Designing a minibinder for a DUF2314 protein

The starting design is an 80-residue minibinder that lays its third strand alongside a strand of its target, a DUF2314 domain-containing protein from Variovorax paradoxus. Its second helix and nearby loops cover the adjoining surface. All structures and effects described here are computed predictions, not measurements, and real binding may differ.

Target sequence: MHFELDDGEALHEEAPETFYIPPREQRANLQPGQLAKLVFRIEHDETVDVERMWVIVEEVTATGYVGSLNSQPVSTDELQIGALVPFGPEHIIQIYDDE

Starting binder: QKLNLPDLNSKDLTVEEKAKAIAAELKRAGFKAKLKVVPERGKKVYVIEIFLDDKELAKEILNAIIPYLQDDMVIRVIRR

Predicted starting complex, target first:
């Protein structure tokens, strides 16, 4: 099993009237404990699955973030809640707002 | 075959209605597709399966559908 994150900025640029993402200022200034939604592209032997999942920001790095998976994938058991996920502002499609 | 999906995000559709519409458009455009419902942690997840061997066409189809993806929905390309 291998996964990649889709570039949410590229998805927005391709479909600006159908695919919206938060402003880059918001996506670039997350802090530990915040939740970000990413698009996972999961490759297995003869299948590719795409699903949207939440990660919790664990660490802010020089190039982005390391988060921990906070949604259980439907498509595989090989990726579990708590798995570490490196990502950047370009991968963020939604930021959780509990208000 | 070109998919015609642009108004799915502007309508007040349930996840099920949206998943059915995407699967129906795939079939109309000539792709082999199925919609499966998978129970997961007390909720329903809608899996749109597309049976397609062509890697480059699969990338094009995925890229066309991903903007309409939402929670409780999965796109799965199955190659042989």
């Amino acid at each position: 099993m291998h996964f990649e994150l889709d570039d949410g900025e590229a998805l927005h640029e391709e479909a600006p009237e159908t695919f919206y993402i938060p402003p880059r200022e918001q996506r670039a200034n997350l802090q530990p404990g915040q939740l970000a939604k990413l698009v996972f592209r999961i490759e297995h032997d003869e299948t590719v699955d795409v699903e949207r999942m939440w990660v919790i920001v664990e660490e802010v790095t020089a190039t982005g973030y390391v988060g921990s998976l906070n949604s259980q994938p439907v498509s595989t058991d090989e990726l579990q809640i708590g798995a570490l996920v490196p990502f950047g502002p370009e991968h963020i499609i939604q930021i959780y707002d509990d208000e | 075959q070109k998919l015609n999906l642009p108004d799915l995000n502007s309508k007040d559709l349930t996840v099920e209605e949206k998943a059915k519409a995407i699967a129906a458009e795939l079939k109309r455009a000539g792709f082999k597709a199925k919609l499966k419902v998978v129970p997961e942690r007390g909720k329903k997840v809608y899996v749109i399966e597309i049976f397609l061997d062509d890697k480059e066409l699969a990338k094009e189809i995925l890229n066309a559908i991903i903007p309409y993806l939402q929670d409780d929905m999965v796109i799965r390309v199955i190659r042989r």

Binder Ile75, Val77 and Arg79 pair, backbone to backbone, with target Val50, Val48 and Glu46. Binder Ile66 and Pro67 cover a hydrophobic patch formed by target Leu11, Ala15, Phe19 and Val50, while binder Asp71 and Arg76 form salt bridges with target Lys37 and Asp49, respectively. Every mutation is in the binder, and each mutant is built on and compared with the incumbent, the best design so far.

The first mutant is Leu8Ser + Val74Ile. Leu8, in a loop, has no steady target contact, and binder Val74, in the third strand, rests on target Glu51 and Val74. Computed binding goes up, and this becomes the incumbent. Ser8 and its neighbour Asp7 now hydrogen-bond to target Thr18, binder Asp71 adds a salt bridge to target Arg52, and Ile74 meets the same partners with one more carbon. Either the polar contacts or fuller packing could be responsible.

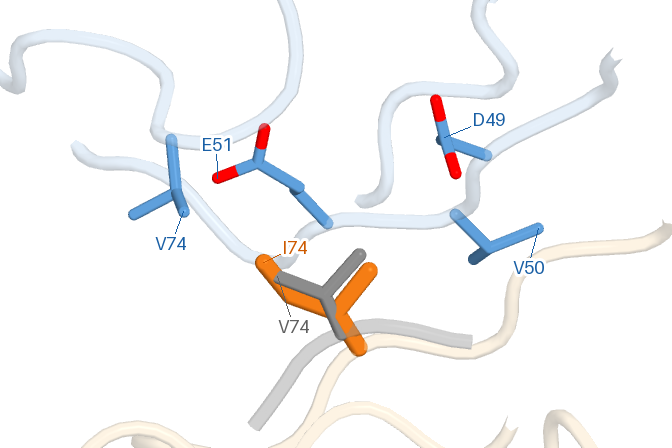
Val74Ile beside target Asp49, Val50, Glu51 and Val74, with the old side chain gray, the new one orange and target residues blue. Here and below, any dashes link polar atoms that lie close in one sampled model; the text goes by what most predictions agree on, which may be fewer bonds.

Asp7Trp + Asp71Ser removes the acid that bonds to target Thr18 and the one that bridges target Lys37 and Arg52. The mutant ranks far lower. Trp7 finds no steady partner, Ser8 loses its bonds, and Ser71 manages only a hydrogen bond to target Lys37. A neutral serine is probably a poor substitute beside these positive charges, though both changes may contribute.

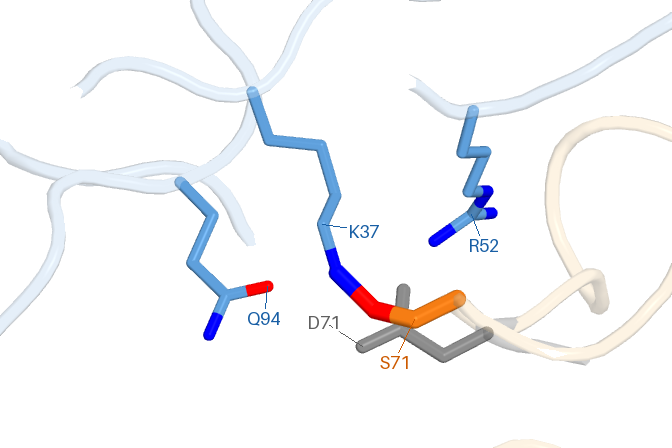
Asp71Ser with target Lys37, Arg52 and Gln94.

Ser8Leu + Met73Gln reverses the change that bonds to target Thr18 and replaces a third-strand methionine that only grazes target Val50. Computed binding is about level, so the incumbent stays. Binder positions 7 and 8 both let go of target Thr18, and Gln73 remains peripheral. Those hydrogen bonds seem dispensable, which points tentatively to Ile74 as the source of the earlier gain.

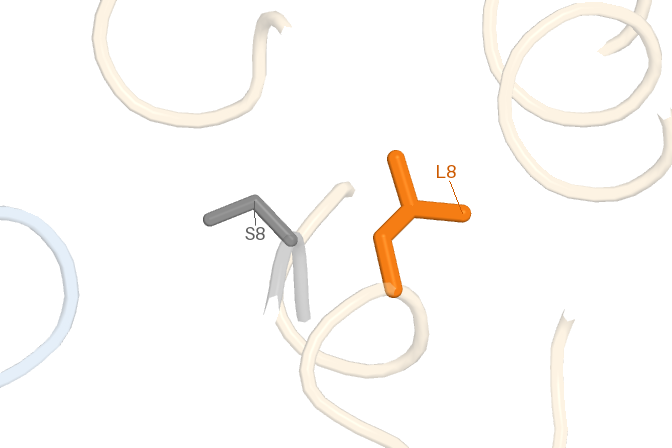
Ser8Leu, with the old binder laid onto the new pose and no target residue near enough to draw.

In Tyr68Phe + Val77Phe, the second-helix tyrosine bonds to target Glu17 and lies on target Thr18, while the valine pairs with the target Val48 backbone. The modelled interface deteriorates sharply. Phe68 still meets target Thr18 but has no hydroxyl to bond with, and binder Asp7 and Ser8 lose hydrogen bonds. Phe77 keeps the pairing, although its ring may be too bulky here.

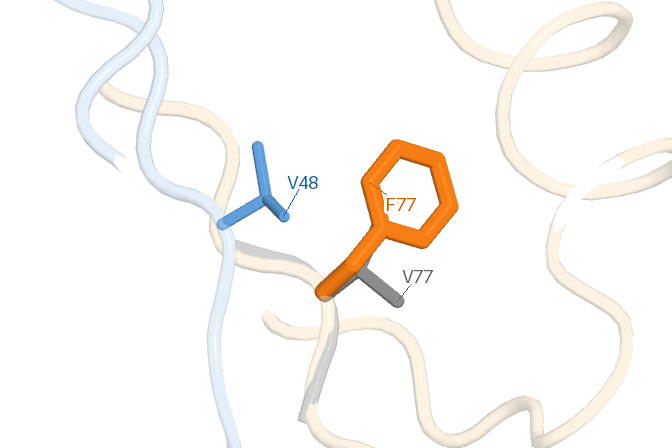
Val77Phe next to target Val48.

Asp7Gly + Ile74Tyr alters the aspartate bonded to target Thr18 and the isoleucine lying on target Glu51 and Val74. Computed binding falls a long way. The loop at binder positions 7 to 9 loses much of its hold on target Thr18, while Tyr74 keeps the same partners. Glycine may loosen the loop, or the ring may fit less well than a branched chain.

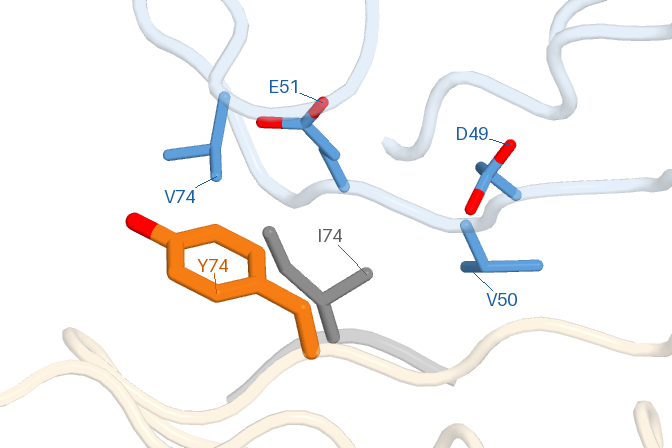
Ile74Tyr among target Asp49, Val50, Glu51 and Val74.

Next comes Leu62Tyr + Arg79Lys, where the leucine leans on target Arg41 and the arginine pairs with the target Glu46 backbone. It ranks much lower. Yet Tyr62 bonds to target Arg41 and reaches target Val48 and Val50, and Lys79 keeps its pairing. Binder Asp7 and Ser8 lose bonds, but the contacts do not explain so large a drop.

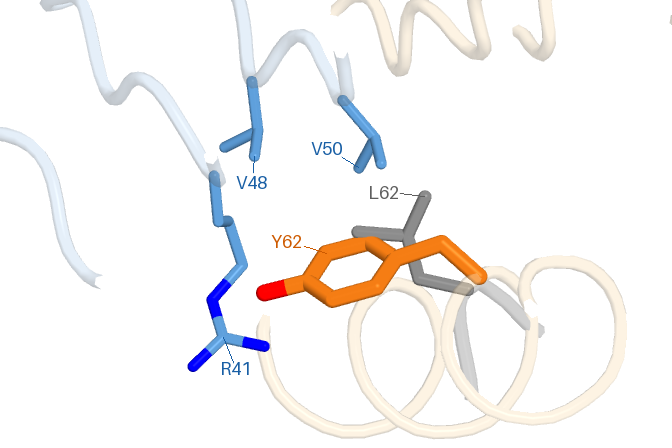
Leu62Tyr with target Arg41, Val48 and Val50.

Val47Ile + Ile66Val changes a second-strand residue with no steady target contact and a helix residue that sits on target Leu11 and Val50. The modelled interface improves, and both mutations are carried forward. Ile47 just brushes target Val74, and Val66 retains its partners. The smaller side chain may let the helix settle more comfortably, but the contacts change too little to say.

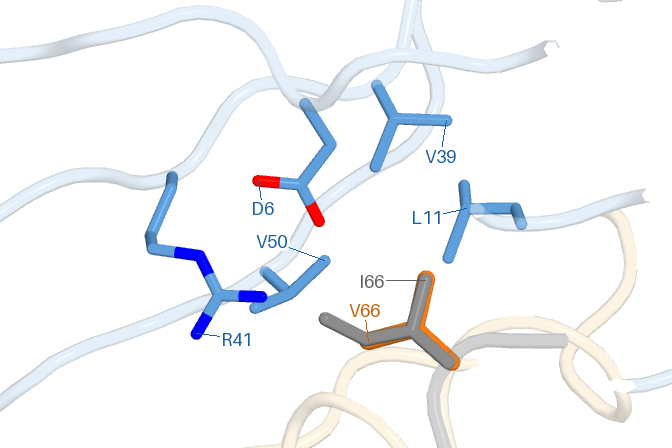
Ile66Val amid target Asp6, Leu11, Val39, Arg41 and Val50.

Leu69Lys + Arg79Pro involves residues whose backbones bond to target Arg52 and Glu46, respectively. Computed binding goes down steeply. Lys69 keeps its bond and touches target Val50, but brings a positive charge close to target Arg52. Pro79 rests on target Glu46 and Thr47 and, lacking an amide hydrogen, loses the backbone pairing. Repulsion and a shortened pairing are both plausible causes.

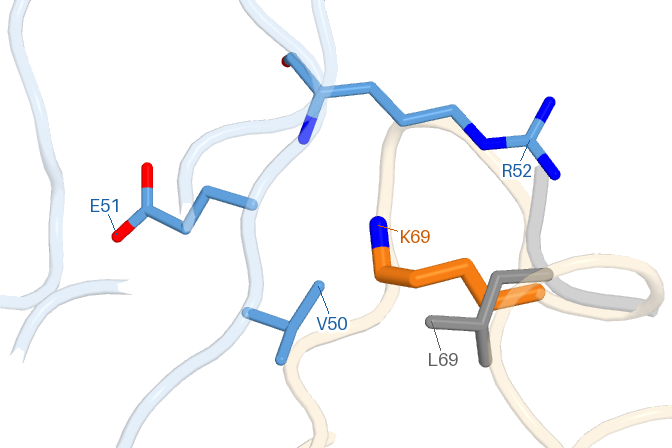
Leu69Lys near target Val50, Glu51 and Arg52.

In Leu62Thr + Ile75Phe, the leucine contacts target Arg41 and Val48, and the isoleucine both pairs with and lies against target Val50. The ranking hardly moves, and the incumbent is retained. Thr62 touches only target Arg41, and Phe75 keeps just the backbone bond. Binder Leu69 now covers target Val50, perhaps making up for the lost packing.

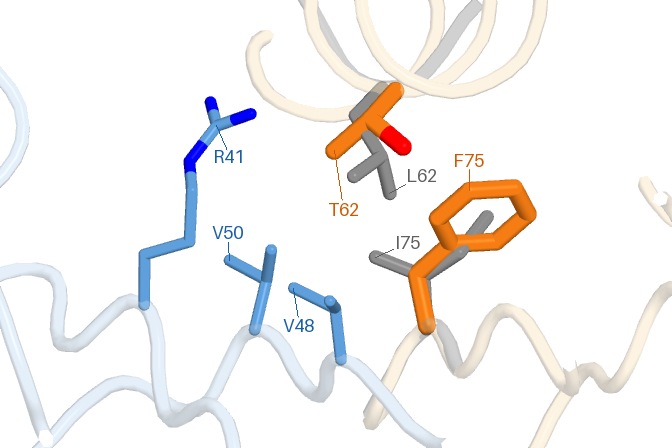
Ile75Phe and Leu62Thr with target Arg41, Val48 and Val50.

Asp71Trp + Ile75Val replaces the aspartate bridging to target Lys37 and trims the isoleucine on target Val50. This mutant ranks lower. Val75 preserves both kinds of contact, whereas Trp71 scarcely reaches the lysine. The missing salt bridge is the likelier cause, in keeping with the Asp71Ser mutant.

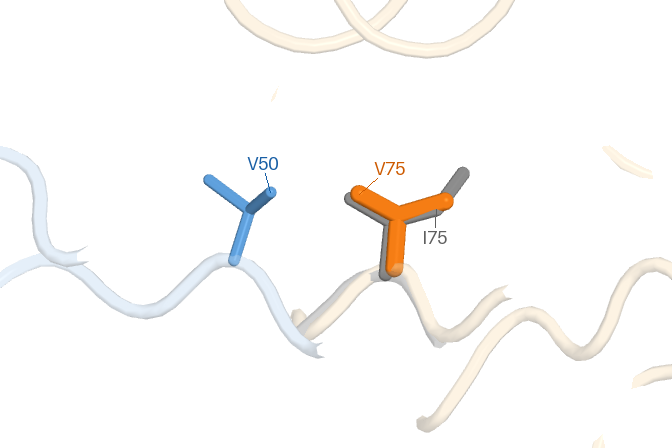
Ile75Val beside target Val50.

Tyr68Pro + Ile75Val combines the same trim with a change to the tyrosine that now covers target Ala15 and Thr18. The modelled interface deteriorates badly. Pro68 makes no steady contact, and Val75 keeps only its backbone bond. Losing the ring uncovers target surface, and a proline directly after binder Pro67 may distort the helix end.

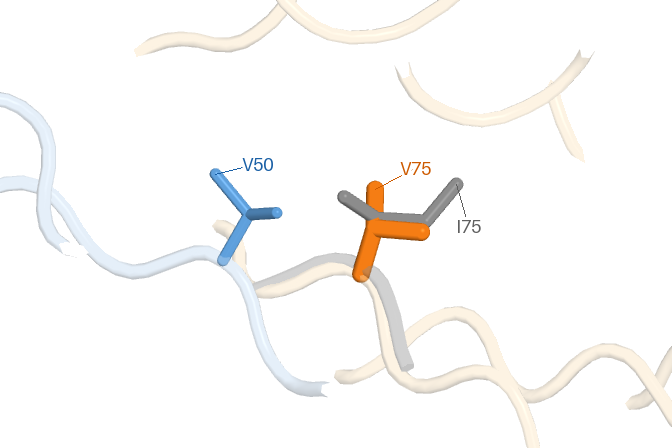
Ile75Val and target Val50 in the mutant that also carries Tyr68Pro.

Ser10Asp + Leu69Met alters a loop serine with no steady target contact and the leucine whose backbone bonds to target Arg52. Computed binding rises, making this the new incumbent. Asp10 also stays out of contact, while Met69 keeps the bond and settles against target Val50 and Arg52. Methionine has a flexible reach like lysine's without the charge, which probably suits this spot, though Asp10 could help indirectly.

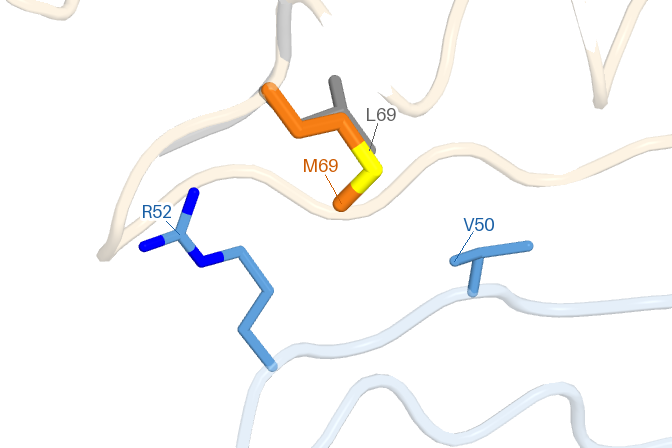
Leu69Met with target Val50 and Arg52.

Tyr68Phe + Ile75Phe revisits the ring on target Ala15 and Thr18 and the residue paired with target Val50. The modelled interface is neither better nor worse, and the incumbent stands. Phe68 still covers target Thr18, Phe75 stays paired, and binder Met69 also reaches target Glu51. The hydroxyl seems unnecessary, which casts suspicion on Val77Phe in the earlier mutant containing Tyr68Phe.

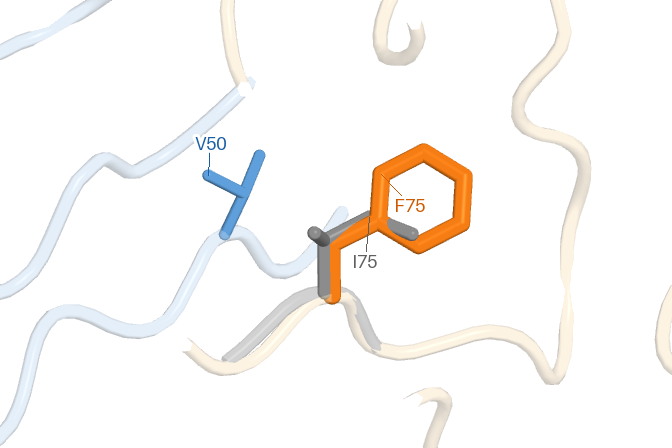
Ile75Phe alongside target Val50.

Arg76Asn + Ile78Leu changes the third-strand arginine bridging to target Asp49 and the isoleucine resting on target Thr47. Computed binding drops heavily. Leu78 keeps its contact, but Asn76 offers the aspartate a neutral hydrogen bond in place of a salt bridge. The lost charge is the likely explanation.

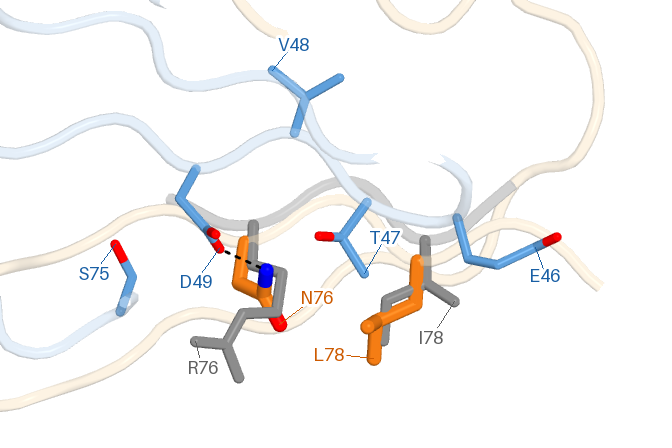
Arg76Asn and Ile78Leu facing target Glu46, Thr47, Val48, Asp49 and Ser75.

In Arg41Thr + Ile75Gln, the binder's loop arginine lightly touches target Gln72, and the isoleucine pairs with target Val50. The result ranks far below the incumbent. Thr41 has no steady partner, and Gln75 stays paired while lying against the valine. Binder Glu40, Leu62 and Val66 all lose packing, suggesting a wider shift that either the polar glutamine or the altered loop could cause.

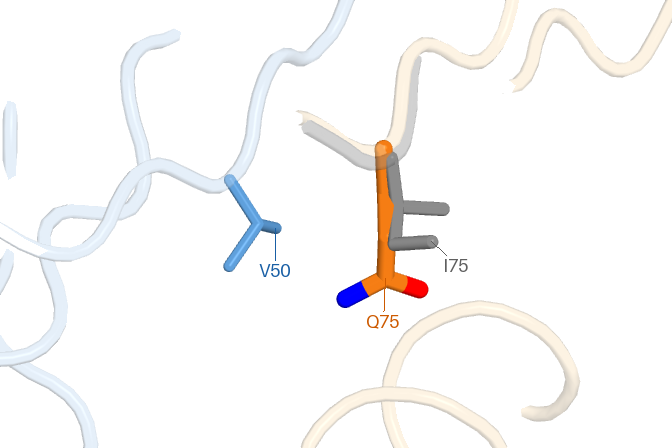
Ile75Gln next to target Val50.

Arg76Lys + Val77Leu concerns the salt bridge to target Asp49 and the backbone pairing with target Val48. Computed binding is essentially unchanged, and neither mutation is kept. Both interactions survive. Position 76 apparently accepts either positive side chain, and position 77 has room for a slightly larger aliphatic one.

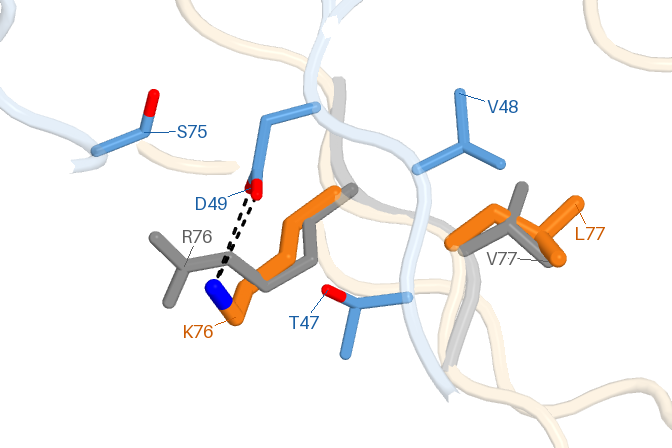
Arg76Lys and Val77Leu with target Thr47, Val48, Asp49 and Ser75.

Val45Glu + Arg76Met replaces a second-strand valine resting on target Val74 and the arginine bridging to target Asp49. The mutant ranks much lower, and its placement on the target is too uncertain for contacts to be read. Plausibly, putting a charge against a hydrophobic residue while removing a salt bridge undermines the fit.

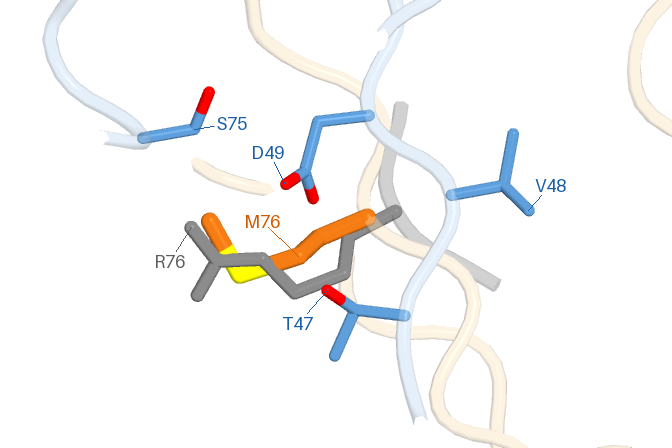
Arg76Met with target Thr47, Val48, Asp49 and Ser75.

Arg41Ala + Arg76Tyr removes the binder arginines that graze target Gln72 and bridge to target Asp49. The modelled interface deteriorates greatly. Ala41 makes no steady contact, and Tyr76 lies on target Asp49 and Ser75 without a charge to offer. Target Arg52 also loses its packing with binder Met69 and its bridge to binder Asp71. Every neutral replacement at position 76 accompanies a large drop, which implicates the charge, although none is tested alone.

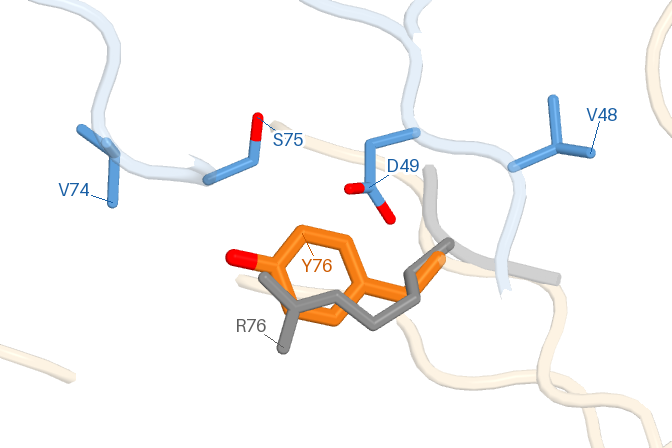
Arg76Tyr near target Val48, Asp49, Val74 and Ser75.

The best design overall carries Leu8Ser + Ser10Asp + Val47Ile + Ile66Val + Leu69Met + Val74Ile. It ranks far higher than the start, and its interface is predicted with confidence.

Final binder: QKLNLPDSNDKDLTVEEKAKAIAAELKRAGFKAKLKVVPERGKKVYIIEIFLDDKELAKEILNAIVPYMQDDMIIRVIRR

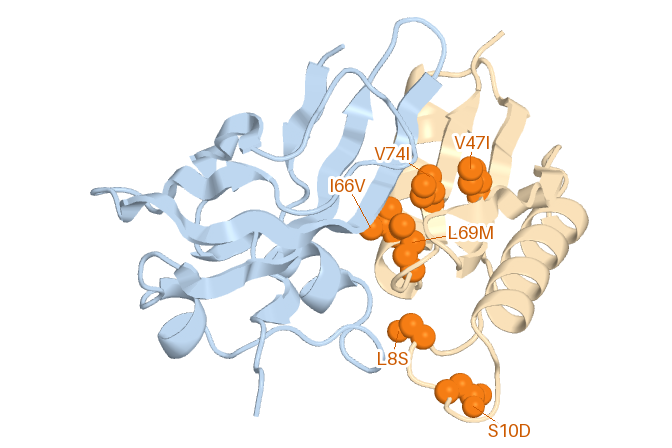
The final complex, with the target pale blue, the binder pale orange and side chains that differ from the start as orange spheres.

For this target, the predictions favor backbone pairing from binder positions 75, 77 and 79 to target Val50, Val48 and Glu46, supported by complementary charges: arginine or lysine at binder position 76 for target Asp49, and aspartate at 71 for target Lys37 and Arg52. They also favor hydrophobic cover. On the binder, that means valine at 66 and proline at 67 over the patch around target Leu11, an aromatic ring at 68 over target Thr18, methionine at 69 against target Val50 and Arg52, and valine at 45 and isoleucine at 74 against target Val74. Binder position 75 tolerates isoleucine or phenylalanine, and 77 valine or leucine.

With the caution that mutations come in pairs, the predictions argue against neutralizing binder positions 71 or 76, placing a positive charge at 69 or a negative one at 45, putting proline at 68 or 79, and adding large rings at 62, 74 or 77.